Fitting a helical minibinder to 2-oxoglutarate dehydrogenase E1

How do two helices cover a surface where oily side chains alternate with polar groups and exposed backbone? Burying the oily parts pays, but a polar group cut off from water needs a new partner. That is the problem at this site on bacterial 2-oxoglutarate dehydrogenase E1, or what may be one domain of it. Every structure and outcome here is computed by a model, and none is measured in an assay.

The target sequence: MKAISLWQPWASLIMTGAKKIETRGWPTKYRGPLVICAAKGGLSKGELIHQLCFWHFQGGLAPLVGLPLNLTGTSWPGVKAEHLPFGAALGTVDLVDCIPTDKLTLGQIGTDSPFGDFSLGRFGWILENVRPFDKPMPVVGRQGLFNFDVE

The starting binder, 72 residues long: QLTFREKLMRMLEKTQEKQAEQIEELRKEKDTEKDEEKIKEIEKLIEELEKMYENGSRFMKFLIKMEEEENQ

Here is the predicted structure of the unmutated complex.
Amino acid sequence: MKAISLWQPWASLIMTGAKKIETRGWPTKYRGPLVICAAKGGLSKGELIHQLCFWHFQGGLAPLVGLPLNLTGTSWPGVKAEHLPFGAALGTVDLVDCIPTDKLTLGQIGTDSPFGDFSLGRFGWILENVRPFDKPMPVVGRQGLFNFDVE
Amino acid sequence: QLTFREKLMRMLEKTQEKQAEQIEELRKEKDTEKDEEKIKEIEKLIEELEKMYENGSRFMKFLIKMEEEENQ
């Protein structure tokens, strides 16, 4: 089965269904099941915390945390780094299309605009049918589109 | 150097600017569209984007309120 690796929190945003388009600098002809892996590394801890706070209030990570938003309150961020897996395969999606970003309409981008880089010369990988694993599967991630053995 | 709140405020502002541009362009597209089903799809998307924008505004008000309480 083919796989791609993303930095957190974007890997988990795909798995919640909030992020439906992965943007890449290169196209693919592959269509079908795609394993989503969270990279072992990525953003600095400080930058990750900023992203987690941002996405908590946007609602994209709420299914992972289960905490109510408390605006009168207190706790911040609602989603913490320890709630996210790293260096692991999270589940599968279906890669259903690959469209140059300059051919995506505003309607097709939809609510995905903050999750990707839709500038000219890139490609939107259209993802559907999120299927999380019961438990994240530890992996050594690779760059690009790679083979991953899901048993 | 920007504080944690200032960095987060800037992230929210940049996202809202993009959402506002997207909403405005979708409104223009709606005004010229004749297919009623496409009009409804555009309207639904505008509503979703407006909800995201409002969540961002709510969060910005929350950040401002927290700063004011710390300065008392």

The binder's first helix runs from the target's His50 past Phe54 and Pro114 to Leu106, and its second returns by Thr111 and Phe57 to Trp76. Each candidate carries one or more swaps in the binder and is compared with the baseline, the best design so far.

With Leu49 to Phe, predicted binding suffers. The leucine, on the second helix, rests against the target's Thr111, and with phenylalanine the model cannot place the binder reliably. The ring may be too bulky for that spot, so the baseline stays.

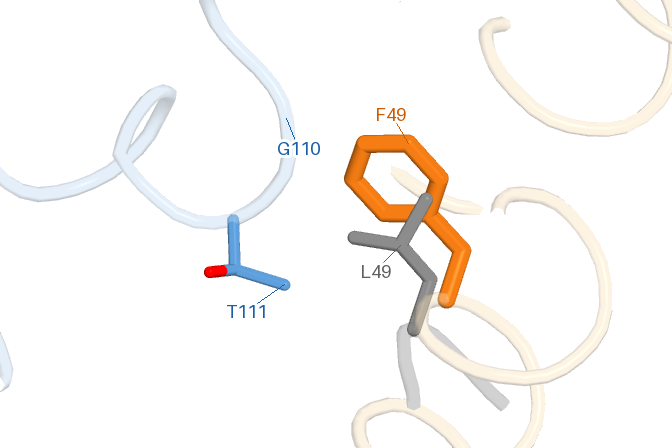
Leu49 to Phe beside the target's Gly110 and Thr111, with the old side chain gray, the new one orange and target residues blue. Throughout, dashed lines are the polar contacts of just the one model drawn; some don't hold up in repeat predictions, and the text doesn't count them.

In a word, the forecast for Leu26 to Trp, Phe62 to Val and Leu63 to Trp is worse. In the baseline, Leu26 meets the target's Leu106, while Phe62 and Leu63 share its Trp76. The candidate has no dependable binding geometry. Crowding from the tryptophans or a gap left by the valine could be responsible.

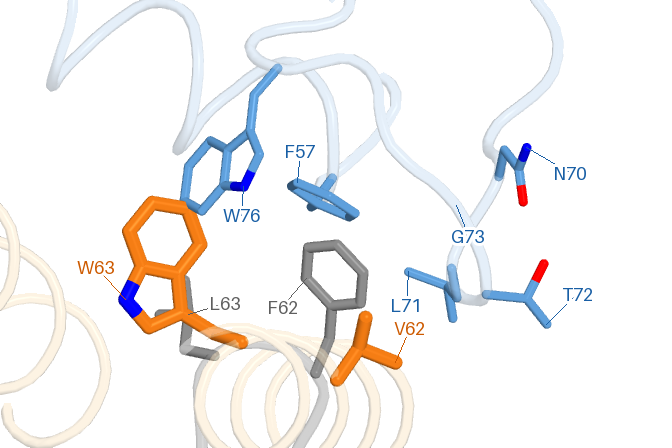
Phe62 to Val and Leu63 to Trp, overlaid on the earlier pose near the target's Phe57, Leu71 and Trp76.

Leu8 to Phe, Thr15 to Ile and Leu26 to Val likely favor complex formation, by a large margin. All lie on the first helix. Position 8 moves from the target's Cys53 and Trp76 to His50 and Gln51, where a ring offers a broad face to pack against. Ile15 keeps Pro114 but leaves Phe54, and Val26 only grazes Leu106. The binder's Arg5 also gains a hydrogen bond to His50. The credit cannot be divided, and all three swaps enter the baseline.

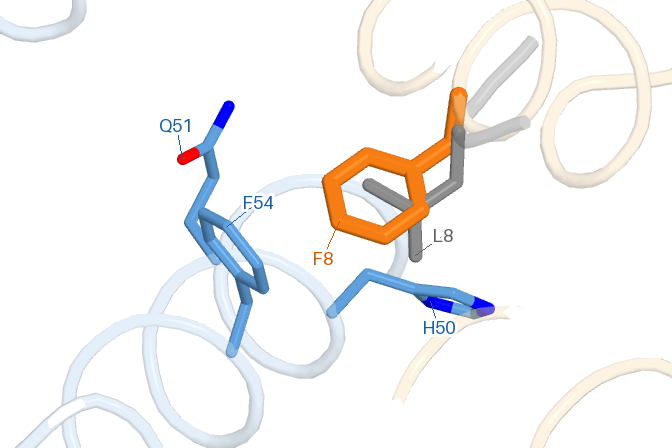
Leu8 to Phe near the target's His50, Gln51 and Phe54, with the old binder laid onto the new pose.

Modeling suggests that with Gln19 to Leu and Glu69 to Asn, the binder loses much of its affinity. Gln19 only brushes the target's Ser113 and Pro114, while Glu69, near the binder's end, hydrogen bonds to Thr74. A shorter asparagine might not reach, but the model finds no trustworthy arrangement to test that idea.

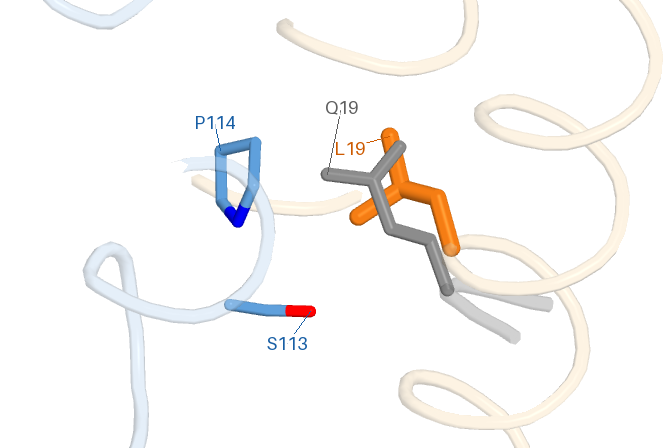
Gln19 to Leu beside the target's Ser113 and Pro114.

As for Gln22 to Trp, Phe62 to Asn and Met66 to Ser, predicted binding suffers badly. Gln22 hydrogen bonds to the target's Ser113 and the backbone of Leu106 and Gly110, a network tryptophan is unlikely to reproduce. Phe62 and Met66 cover the target's loop around Trp76, which small polar residues would shield poorly. Either loss could explain why the complex becomes uncertain.

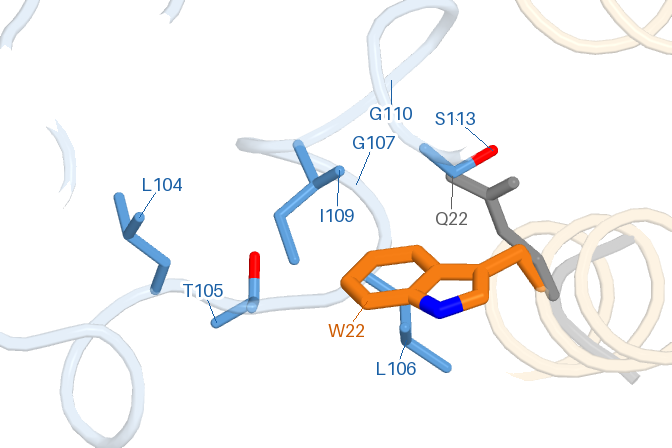
Gln22 to Trp, overlaid on the earlier pose near the target's Leu106, Gly110 and Ser113.

The modeled verdict on Phe8 to Met and Leu45 to Phe is far worse, with no convincing placement. One swap removes the ring from the target's His50 and Gln51. The other puts a ring against its Gly107 and Gly110, where the binder lies close to the backbone and room may be scarce.

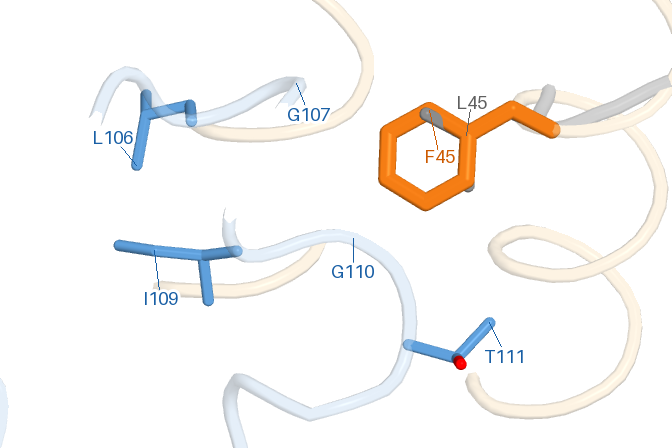
Leu45 to Phe, overlaid on the earlier pose near the target's Gly107, Gly110 and Thr111.

Arg5 to His with Gln19 to Ala likely disfavors the complex strongly, and the docking is again unresolved. Histidine may be too short to keep the arginine's hydrogen bond to the target's His50. Both candidates that remove Gln19 fare very poorly, hinting that it matters more than its light contact suggests, though neither isolates it.

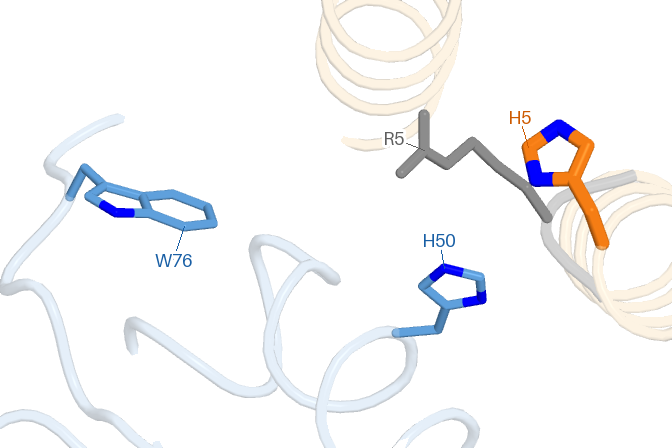
Arg5 to His near the target's His50 and Trp76.

On Ile15 to Val, the model has the binder losing affinity. The valine touches the target's Phe54 instead of Pro114, hydrogen bonds to its Gln58 rearrange, and the binder's Arg5 loses its bond to His50. Isoleucine's extra carbon apparently helps seat the middle of the first helix, and it stays.

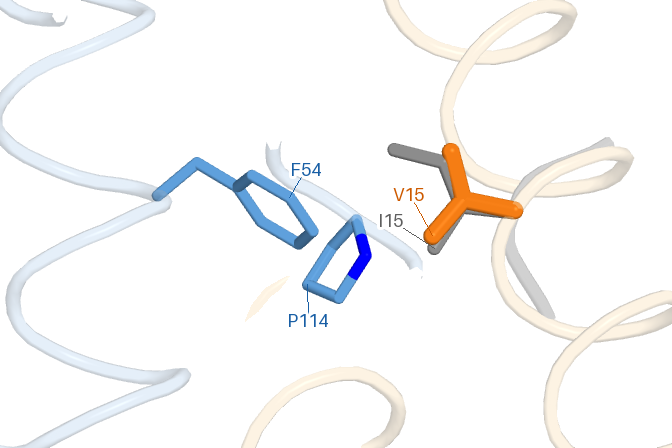
Ile15 to Val near the target's Phe54 and Pro114.

When it comes to Met11 to Gln and Lys18 to Phe, predicted binding improves. Met11 hardly reaches the target's Gln51, whereas glutamine hydrogen bonds to it. Lys18 has no lasting partner, whereas phenylalanine settles against the target's Leu106, Ile109 and Ser113. The binder's Gln19 also gains a bond to Ser113. Amide meets amide and a ring meets a largely oily patch, so either swap could contribute. Both join the baseline.

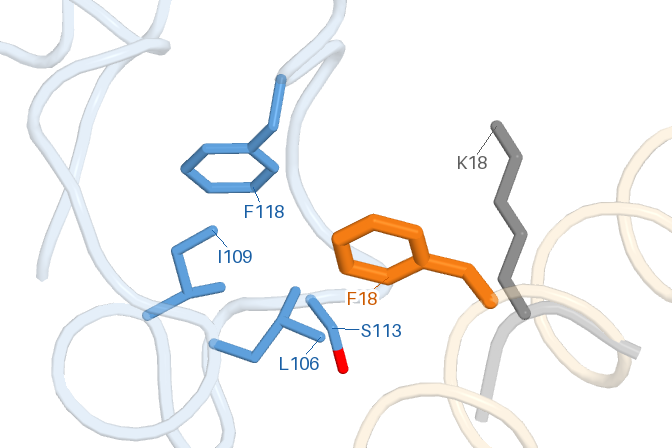
Lys18 to Phe among the target's Leu106, Ile109, Ser113 and Phe118.

Summed up in a word, Gly56 to Ala with Phe59 to Tyr is worse in the model. Position 56 skims the target's Phe54 and Gln58 either way. Tyr59 keeps the ring's contacts with Cys53, Phe54 and Phe57 and adds a hydrogen bond to the His50 backbone, but both it and the binder's Phe62 lose Leu71.

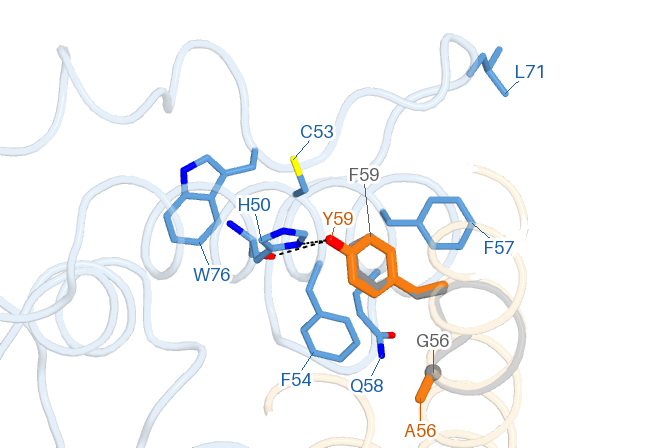
Phe59 to Tyr and Gly56 to Ala near the target's His50, Cys53, Phe54, Phe57 and Gln58.

Met52 to Gln with Phe59 to Tyr probably disfavors the complex. Gln52 still lies on the target's Thr111 and Pro114, but bonds to the Thr111 backbone in place of Gln58. Tyr59 again trades Leu71 for the His50 backbone, and the binder's Arg5, Gln11 and Gln19 lose hydrogen bonds. Tyrosine is the common suspect in these two setbacks, although it is never tested alone. Its hydroxyl may disturb more than it secures.

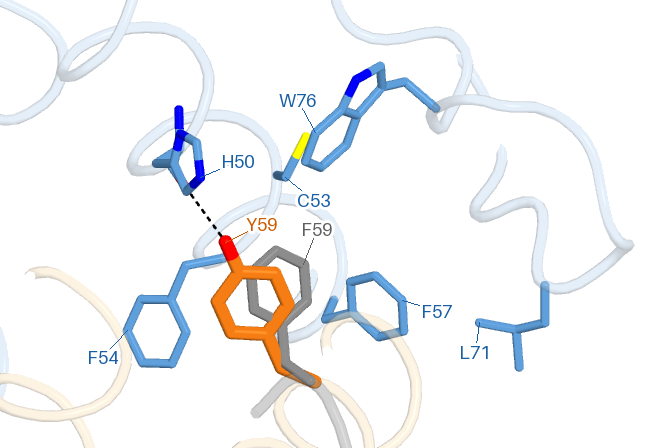
Phe59 to Tyr near the target's His50, Phe54, Phe57 and Leu71.

Modeling suggests that with Phe4 to Pro, the binder gains affinity. Proline keeps the target's Gly46 and Glu47 and gives up His50. The binder's Lys7 now forms a salt bridge with Glu47 and its Leu63 reaches His50, though Arg5 loses its hydrogen bond. Proline suits the first turn of a helix, and removing the large ring may let its neighbors settle. This becomes the baseline.

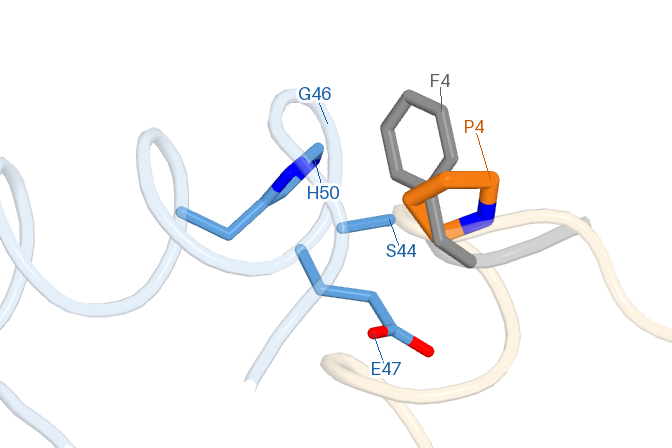
Phe4 to Pro near the target's Gly46, Glu47 and His50.

With Glu21 to Leu, Val26 to Leu and Lys51 to Thr, predicted binding is essentially unaffected. Position 21 leans on the target's Leu106 either way, position 26 stays marginal, and position 51 has no steady partner. These look like tolerant edge positions, and the baseline stands.

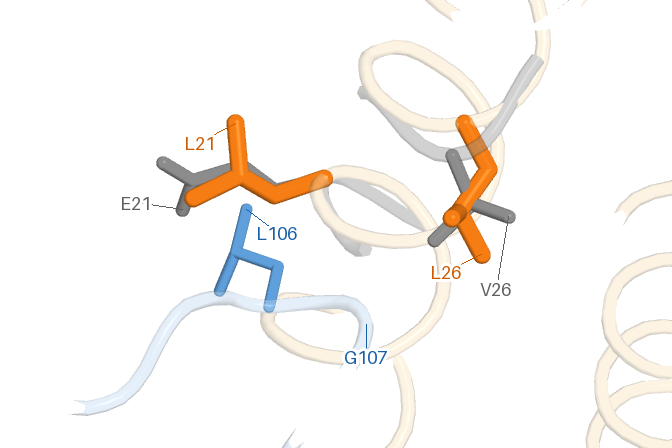
Glu21 to Leu and Val26 to Leu beside the target's Leu106 and Gly107.

The one-word prediction for Phe62 to Ser is worse. The ring lies across the target's Leu71, Ser75 and Trp76, while serine holds on to nothing, and the binder's Asn55 and Arg58 also come away from Phe57. This lone swap supports the idea that the loop needs a large nonpolar cover.

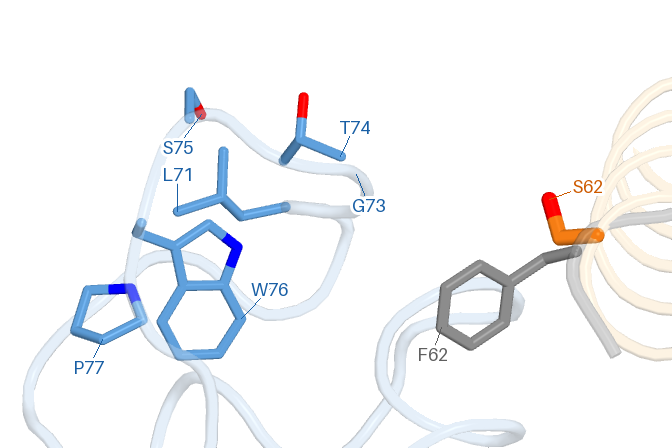
Phe62 to Ser beside the target's Leu71, Ser75 and Trp76.

Asn55 to Leu likely disfavors complex formation. Asparagine sits on the target's Phe57, but leucine goes to Trp55 and Thr72, and the whole binder shifts. New contacts form, yet the binder's Arg58 and Phe59 both lose Phe57. The oilier side chain seems to draw the helix into a poorer fit.

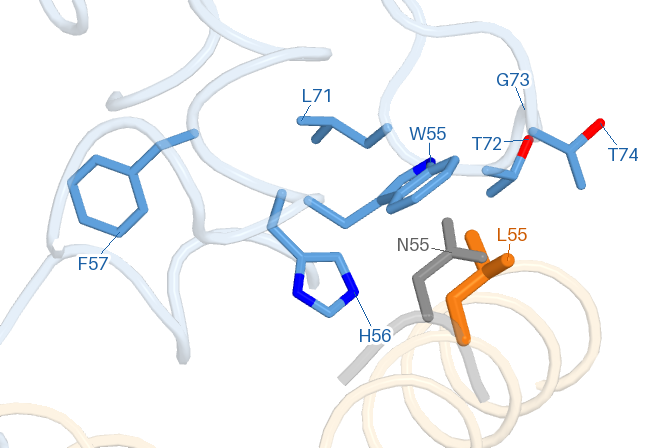
Asn55 to Leu near the target's Trp55, Phe57 and Thr72.

After Glu48 to Gln, the modeled binder roughly retains its affinity. Both similarly shaped side chains rest on the target's Thr111, so the charge appears unimportant. Glu48 stays.

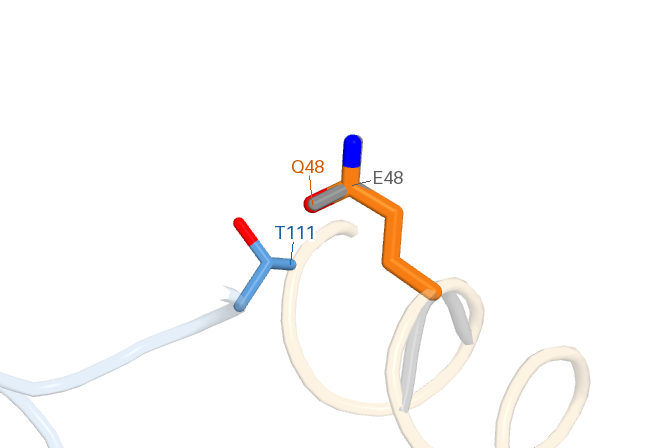
Glu48 to Gln beside the target's Thr111.

For Arg58 to Glu, predicted binding is about the same. Either residue lies against the target's Phe57, presumably through the carbons of its stem, which would explain why reversing the charge matters so little. Added contacts with the target's Gln58 and Thr74 bring no clear benefit, and the swap is dropped.

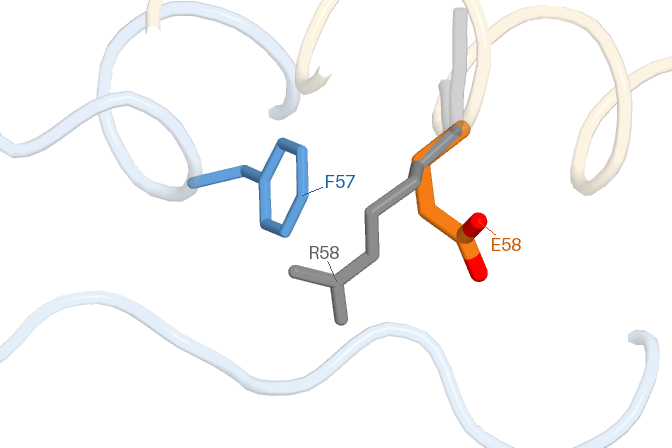
Arg58 to Glu beside the target's Phe57.

In a word, Glu29 to Ala computes as neutral. The glutamate only skirts the target's Thr105 and Gly107, so alanine gives up little by losing touch. The baseline holds.

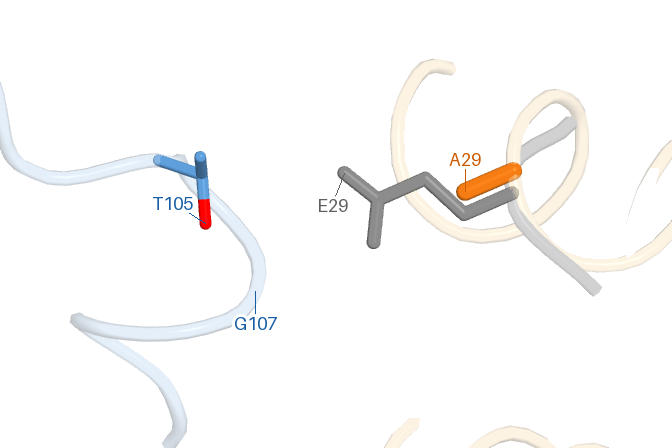
Glu29 to Ala near the target's Thr105 and Gly107.

Arg5 to Gln, Glu21 to Phe and Glu69 to Ser likely leave complex formation about where it was. Positions 5 and 21 keep the target's His50 and Leu106, while Ser69 loosens its touch on Thr74. In this baseline, at least, neither Arg5 nor Glu69 seems essential. The swaps are not kept.

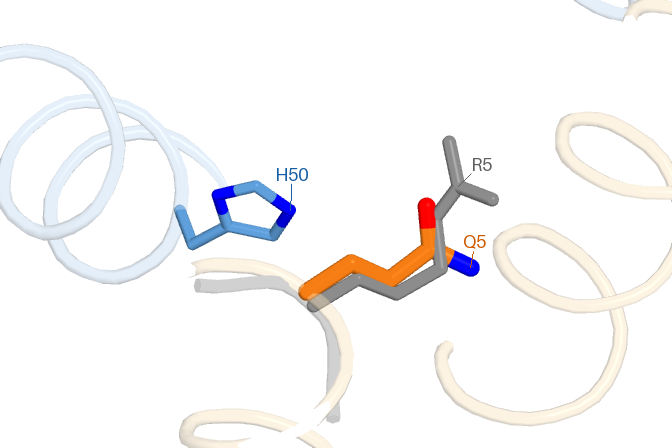
Arg5 to Gln beside the target's His50.

The best design overall is therefore the baseline carrying Pro4, Phe8, Gln11, Ile15, Phe18 and Val26. It is predicted to bind far better than the start, with a confidently modeled interface.

Its sequence: QLTPREKFMRQLEKIQEFQAEQIEEVRKEKDTEKDEEKIKEIEKLIEELEKMYENGSRFMKFLIKMEEEENQ

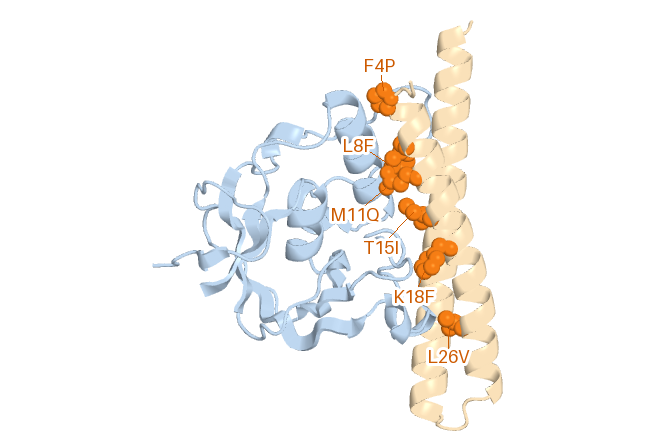
The final complex, with the target pale blue, the binder pale orange and side chains that differ from the start as orange spheres.

So what does this target want? On the binder's first helix, the predictions favor proline at 4, with Lys7 paired to the target's Glu47, and isoleucine at 15 over Pro114. They also favor rings at 8 and 18, against the target's His50 and Leu106, and glutamines at 11, 19 and 22 facing its polar groups, though that evidence comes from combined swaps.

On the second helix, they favor leucines at 45 and 49 along the target's Gly107 to Thr111, Met52 over Pro114, asparagine at 55, and Phe59, Phe62 and Met66 covering the surface from Phe54 to Trp76. Binder positions 21, 26, 29, 48, 51 and 58 look forgiving. The predictions argue against a ring at 49, shrinking 15 or 62, leucine at 55 and, less certainly, a ring at 45 or a hydroxyl at 59.